# Reading a minibinder's interface with a DUF1036 protein

The starting design is a 75-residue minibinder that lays its strands against a bacterial DUF1036 domain-containing protein. Every structure here is predicted, and each effect comes from comparing computed interfaces, not from measurement.

Target sequence: MKASDGRTHRRATRFLLAFALLAILSAPARADFRVCNKTHALINIAVGTDAGEAFKTEGWWVATPGSCATPIRGPLKSRFVYLYATDIDGVDLVTGTATMCIDRGKFTAFGADNCWRRGLQAVTFAEIDTLDSSDWTTFLTDPRK

Starting design: MEPFRVELEINDDNKVELYAELDEDENTYYLFYKDEDGDEVYVGYASADSEFDEVYFFMKGGNTFKQEVKYKRLD

Backbone model:
């Protein structure tokens, strides 16, 4: 007896459509700081954030051409994020005025003063205005194009 | 020796796929990716003695940038 096959398929189809609509509507809101590499070279990324009593800088993330890295996961809590990025040829991929500290290798540094005296290196970070968004993507392009 | 694919996990979940090629004379793995034209672009190296515990990425002015990574051969 096959009288209900068409109704069963229609109900299954309605469930599949409802799941598809719910999946589209319930896609999680992205809440990260992402850096996407639109250059032709591998890039190295460091970030700076306001940690209350001092700025904190962290490194490193790596992105091949056409890929992205997510240096800050979770909702952004500050309007400004600081970004340093360079490619393997040493081309500065960002322009800014905020001098902060980095180190060779994996690092976390607090404070932007006296980098050399602390065995750190001073470099210029770009200040990224996220406009109070909890989610942000920065695209880095080759400045010589 | 033929190049092989590796995955390097950098800084907690930053995963990067590269090719590794052993230079037996230098006892060094050279790391590269292939660009859109298929050309090899070298980006760093690791000592063969370290089994990829530390990778040196090329940086401005011929300098290198050391990373501690978790390594996984893909092929």
């Amino acid at each position: 007896m096959k009288a209900s096959d068409g109704r069963t398929h229609r109900r299954a189809t309605r469930f599949l459509l409802a799941f598809a609509l719910l999946a589209i509507l319930s896609a999680p809101a992205r809440a990260d700081f992402r850096v996407c590499n639109k250059t032709h070279a591998l890039i190295n990324i460091a970030v700076g954030t306001d940690a209350g009593e001092a700025f904190k800088t962290e490194g490193w993330w790596v992105a091949t051409p056409g890929s992205c890295a997510t240096p800050i996961r979770g909702p952004l809590k500050s309007r400004f994020v600081y970004l340093y990025a360079t490619d393997i040829d040493g081309v500065d991929l960002v322009t800014g005025t905020a001098t902060m500290c980095i180190d060779r290798g994996k690092f976390t540094a607090f404070g932007a003063d006296n980098c050399w005296r602390r065995g750190l290196q001073a470099v210029t970070f770009a200040e990224i205005d996220t406009l109070d968004s909890s989610d942000w993507t920065t695209f880095l392009t080759d400045p010589r194009k | 020796m033929e190049p092989f694919r590796v995955e390097l996990e950098i800084n907690d979940d930053n995963k990067v796929e590269l090719y590794a090629e052993l230079d037996e004379d230098e006892n060094t793995y050279y790391l590269f990716y292939k660009d859109e034209d298929g050309d090899e672009v070298y980006v760093g190296y690791a000592s063969a003695d370290s089994e990829f515990d530390e990778v040196y990425f090329f940086m401005k002015g011929g300098n290198t940038f050391k990373q501690e990574v978790k390594y996984k051969r893909l092929d």

Binder I10, N14 and V16 gather around target V62, while binder D13 forms a salt bridge with target R73. Further along, binder Y33 meets target H40, A41 and P65, binder V43 and F57 rest on target L42, and binder F65 lies against target W60. Each mutant is made from the current lead, the best design so far, and all mutations are in the binder.

## Around target V62, R73 and L42

Would N14I with F57I strengthen the binder's grip on the target?

Result: No, the predicted grip weakens. Binder N14 hydrogen-bonds to the backbone of target V62, which an isoleucine side chain cannot do, and F57I takes an aromatic ring off target L42. The mutant has no reliable placement, and either loss could be responsible.

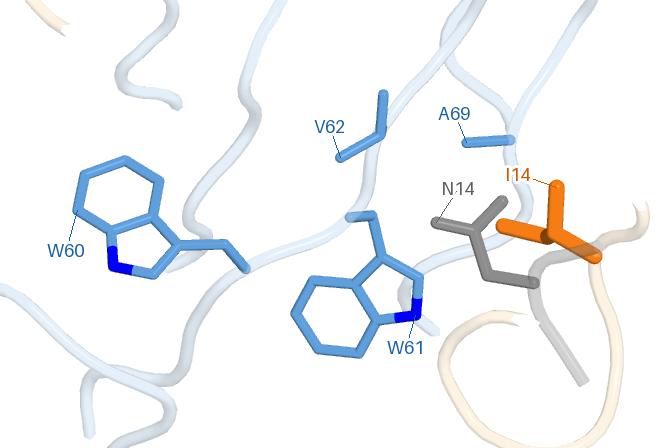
N14I beside target W60, W61 and V62, with the old side chain gray, the new one orange and target residues blue. The close-ups each come from a single predicted structure, whose polar contacts are dashed; the description keeps to bonds found in a majority of the models.

Does the D12E, D13W and F57M mutant represent an improvement in binding?

Result: No, a predicted regression. Binder D12 has no steady contact, but tryptophan at 13 gives up the salt bridge to target R73, and methionine replaces the ring on target L42. Where the new side chains settle is uncertain.

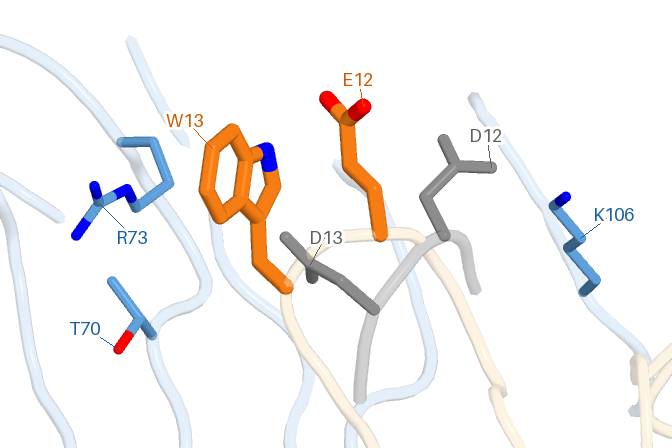
D13W and D12E near target T70, R73 and K106.

Do E24R and S47D reduce the binder's affinity?

Result: No, predicted affinity stays about the same. Neither position, in a loop and strand 4 respectively, engages the target before or after, which may be why the charge changes are tolerated. Binder F57 gains contact with target V62, but the mutant is not kept.

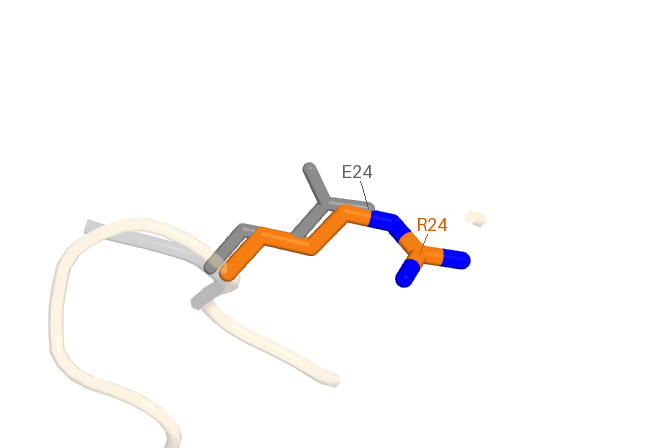
E24R, with no target residue close enough to draw.

What do N11S, N14Q and F57Y do to binding?

Result: They impair it in the prediction. Binder N11 and N14 bond to the target backbone at W60 and V62. Serine is shorter and glutamine longer, so both may miss those partners, while tyrosine adds a hydroxyl near target L42. No dependable docking emerges to confirm this.

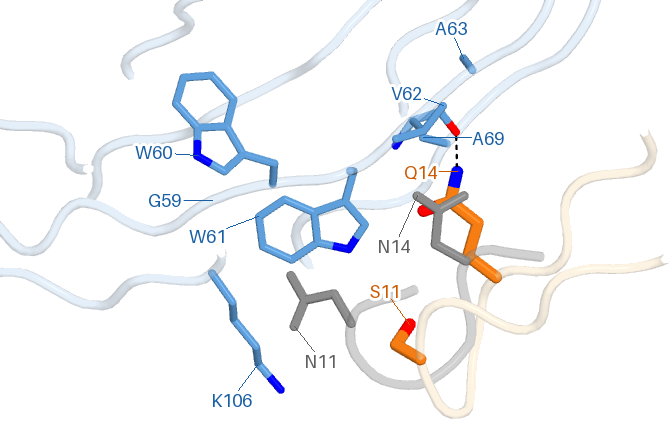
N14Q and N11S with target W60, W61, V62 and K106.

## Around target W60, N44 and I88

Would N14Q, F58V and G61S tighten the grip?

Result: No, the modelled grip loosens, and the binder's position becomes doubtful. The side chain beside target V62 lengthens again, binder F58 loses a ring that grazes target N44 and I88, and a loop glycine without steady contacts becomes less flexible. Their effects cannot be separated.

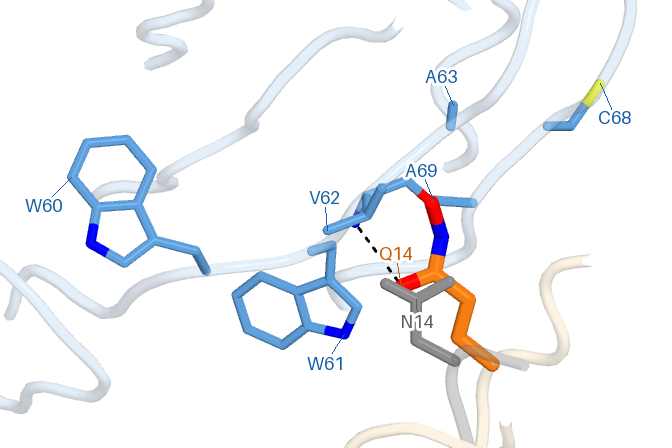
N14Q beside target W61, V62 and A69.

Is the D12Q, N14D and F65K mutant an improvement?

Result: No, computed binding regresses. Binder F65 lies against target N44, W60 and R104, so lysine would replace aromatic packing with a positive charge near an arginine. That is a plausible cost, but positions 12 and 14 also change charge, and the complex is too uncertain to assign blame.

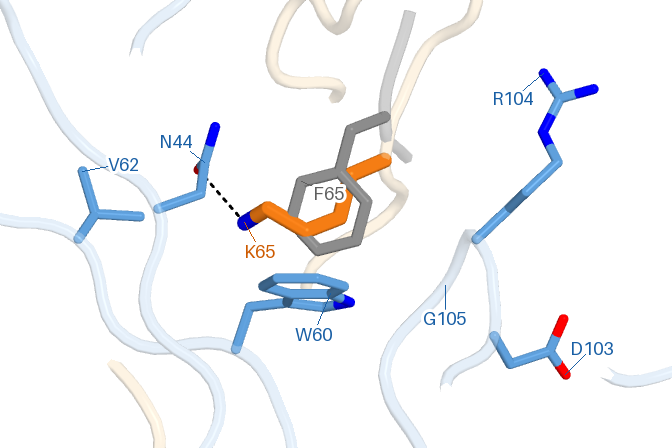
F65K among target N44, W60 and R104.

Do F58Y and M59I lower affinity?

Result: No, expected affinity is roughly unchanged. Both strand 5 positions only skim target N44 and I88 before and after, and position 59 trades a faint touch on target T86 for one on R104. Such light contacts seem to tolerate similar side chains. Neither mutation is kept.

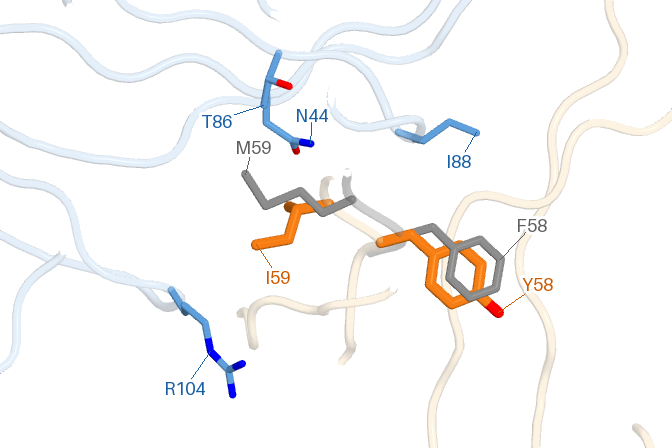
M59I and F58Y near target N44, T86, I88 and R104.

How do I10T and D13I affect binding?

Result: They are predicted to impair it. Threonine offers target V62 less hydrophobic surface than binder I10 does, and isoleucine at 13 cannot pair with the charge of target R73. Either could explain why the binder no longer docks convincingly.

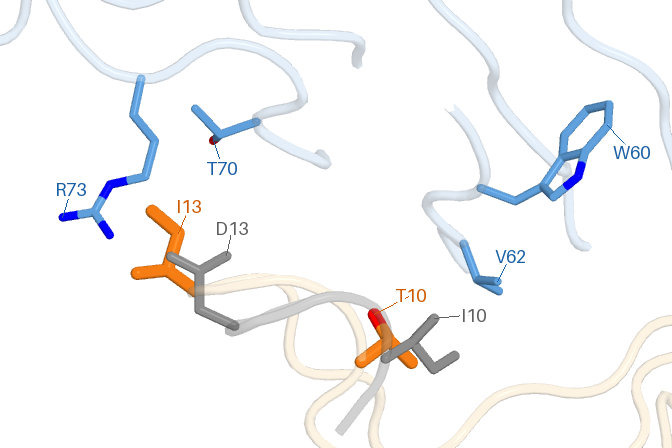
D13I and I10T with target W60, V62, T70 and R73.

Would E17L with Q67E strengthen the hold?

Result: No, modelled binding stays roughly where it was. Binder position 17 still brushes target T64, and position 67 target W60 and K106. Binder M59 gains packing on target W60 and binder K60 a salt bridge to target D92, while binder F65 leaves target R104. The starting design remains the current lead.

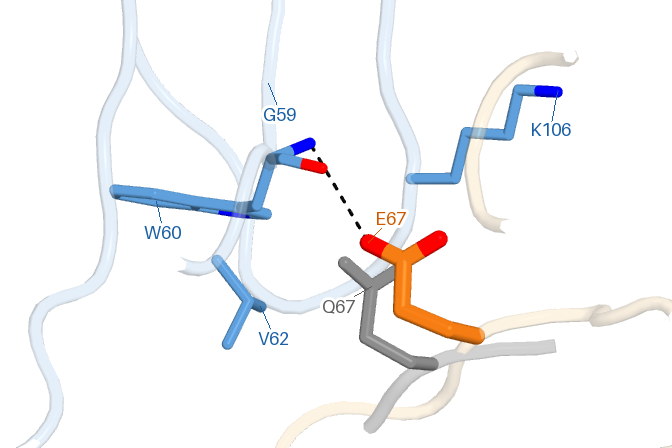
Q67E near target W60, V62 and K106.

Does the N14R and V43I mutant improve binding?

Result: No, it is a regression in the prediction. Arginine is much longer than the asparagine tucked against target W61 and V62, and isoleucine adds bulk against target L42 and I88. Crowding at either site is possible, though the mutant gives no trustworthy arrangement to inspect.

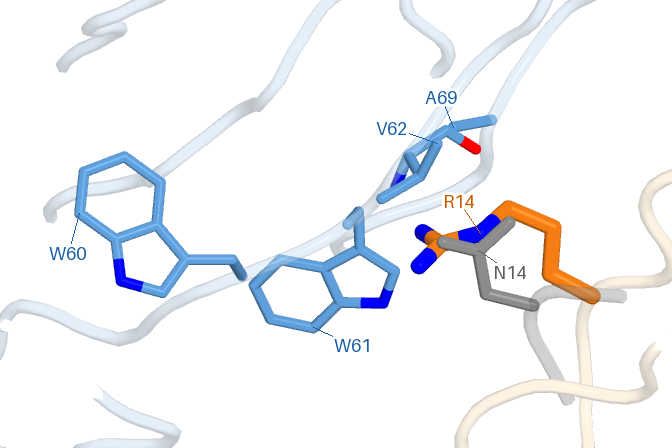
N14R beside target W60, W61, V62 and A69.

Do F58K, N63K and R73K, at the binder's own R73, reduce affinity?

Result: No, they raise predicted affinity. Binder K58 rests against target I88, which phenylalanine only grazed, perhaps using lysine's long hydrocarbon stem. Binder positions 63 and 73 remain without steady contacts. Elsewhere, binder M59 settles on target W60, and binder K60 forms a salt bridge with target D92. No mutation can take sole credit, and all three enter the current lead.

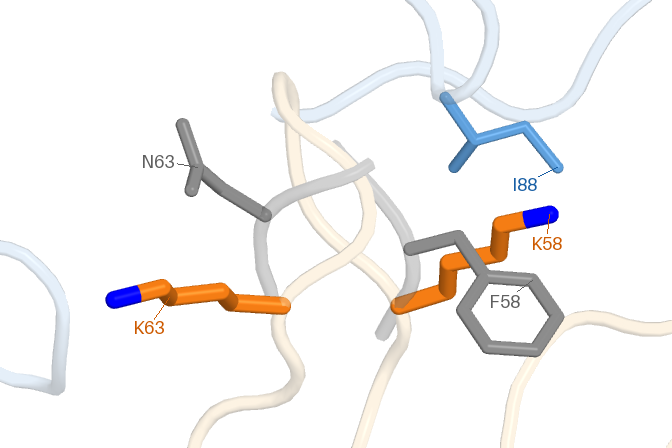
F58K and N63K, with target I88.

## Strand 2 and the binder's loops

What does N14I do on its own?

Result: It greatly impairs predicted binding. In the current lead, binder N14 touches target W61 and hydrogen-bonds to the backbone of target V62. With isoleucine, the binder has no clear seat. This isolated change suggests that the site needs a polar group, or dislikes a side chain branched near the backbone.

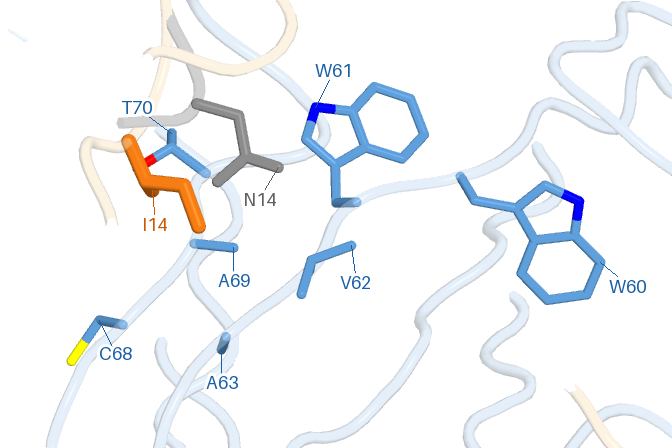
N14I among target W61, V62, A69 and T70.

Would D13T, E17K and E36I give a firmer grip?

Result: No, the computed grip is weaker. Binder T13 hydrogen-bonds to target W61 and touches target T70 and R73, but the salt bridge and backbone bond to that arginine disappear. E36I removes a hydrogen bond and packing with target H40, while binder position 17 still only skims target T64. The lost polar contacts are the likeliest cause.

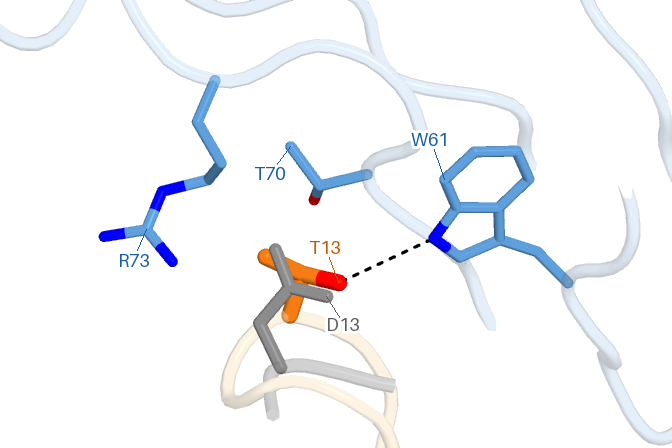
D13T beside target W61, T70 and R73.

Does the V16A mutant represent an improvement?

Result: No, a large regression in modelled binding. Binder V16 presses against target V62, and with alanine the complex cannot be placed with confidence. Trimming the valine probably leaves a gap in an important hydrophobic contact.

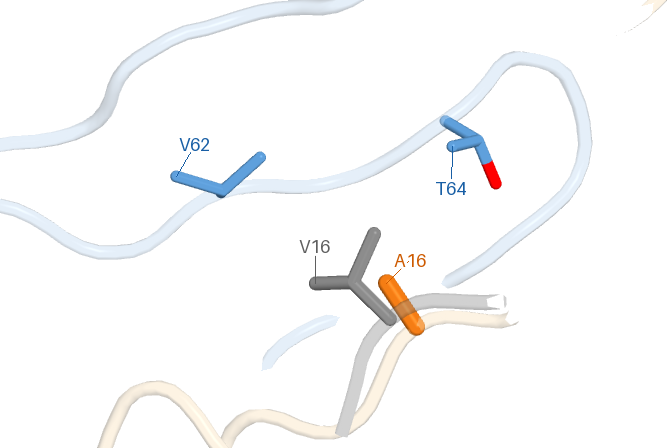
V16A laid onto the earlier design's pose, with target V62 and T64.

## Strand 4 and other positions across the sheet

Do V43L and K58F reduce affinity?

Result: Yes, predicted affinity falls sharply. Binder V43 contacts target L42 and binder K58 target I88, whereas the mutant finds no settled position. Phenylalanine at 58 allows docking in the starting design, so leucine's different shape may contribute, but neither mutation is tested alone.

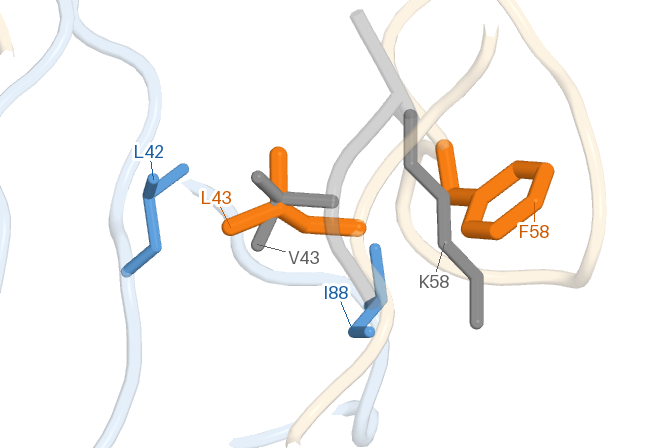
K58F and V43L with target L42 and I88.

What does G44A do to binding?

Result: It enhances predicted binding and joins the current lead. Binder position 44 has no steady target contact as either residue, so direct packing does not explain this. Alanine may steady strand 4 by restricting its backbone. Elsewhere, binder N11 gains a hydrogen bond to target K106 and binder Q67 one to the backbone of target W60, while binder Y33 loses packing on target L42.

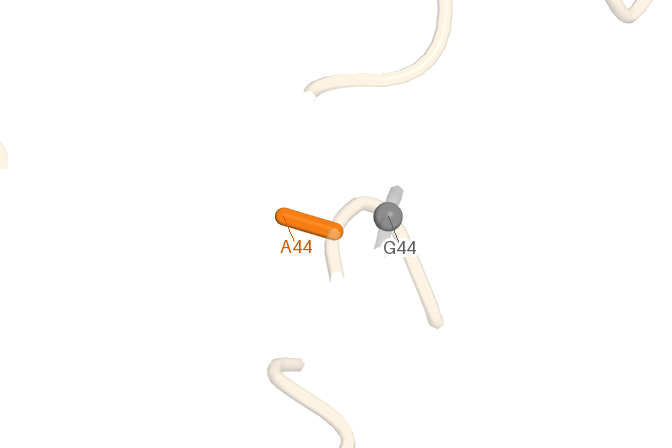
G44A, with no target residue within drawing distance.

Would N14D with E40P strengthen the grip?

Result: Yes, binding is predicted to strengthen. Binder position 14 keeps target W61 but shifts from target V62 to A69 and T70, bonding to the T70 backbone and forming a salt bridge with target R73. Binder position 40 stays out of steady contact. Among other shifts, binder N11 bonds to the backbone of target W60, and binder K60 trades target D92 for Y84.

The new charge pair is an attractive explanation, but E40P may contribute, and N14D appeared earlier in a losing mutant with D12Q and F65K. Both N14D and E40P are carried forward.

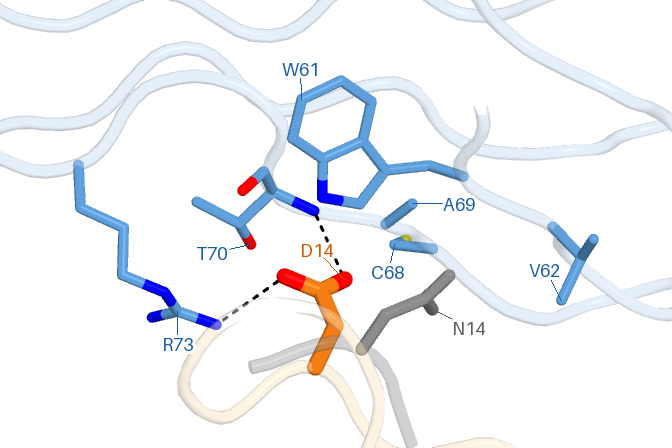
N14D among target W61, V62, A69, T70 and R73.

Is the I10M and Y56E mutant an improvement?

Result: No, predicted binding is neither better nor worse. Binder I10 by now only brushes target W60, W61 and V62, and methionine just grazes V62. Binder position 56 has no steady contact either way. Surrounding contacts reshuffle: binder Q67 gains a bond to target K106, for example, while binder D14 loses packing on target W61 and T70. The current lead stands.

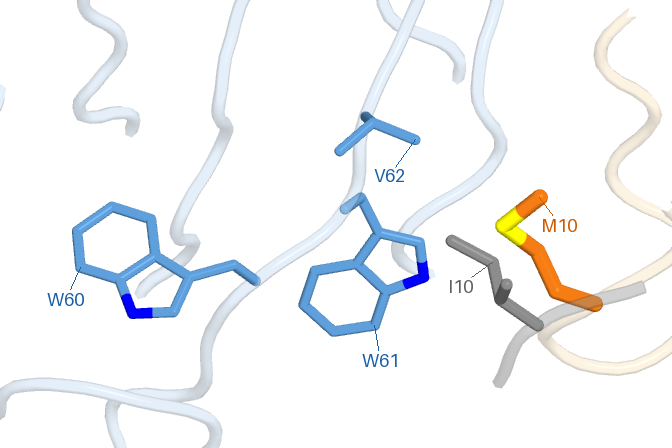
I10M near target W60, W61 and V62.

## The whole interface

The best design carries N14D, E40P, G44A, F58K, N63K and R73K. Its predicted binding is far better than the starting design's, and its interface is modelled with confidence.

Final design: MEPFRVELEINDDDKVELYAELDEDENTYYLFYKDEDGDPVYVAYASADSEFDEVYFKMKGGKTFKQEVKYKKLD

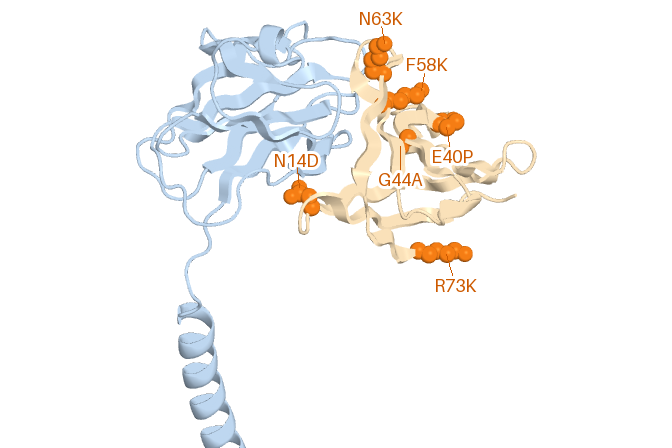
The final complex, with the target pale blue, the binder pale orange and side chains that differ from the start as orange spheres.

The predictions favor hydrophobic side chains over target V62, W60 and L42, supplied by binder V16, V43, F57, M59 and F65. Beside them, they favor short polar groups: binder N11 at the backbone of target W60, and aspartates at 13 and 14 facing target R73. Binder Y33 and E36 provide hydrogen bonds to target H40, while the long lysines at 58 and 60 reach target I88 and Y84, respectively.

They argue most clearly against isoleucine at binder position 14 and against shrinking V16 to alanine. With less certainty, since those mutants carry several changes, they also discourage longer side chains at 14, removing the charge at 13 or 36, enlarging V43, and replacing F57 or F65.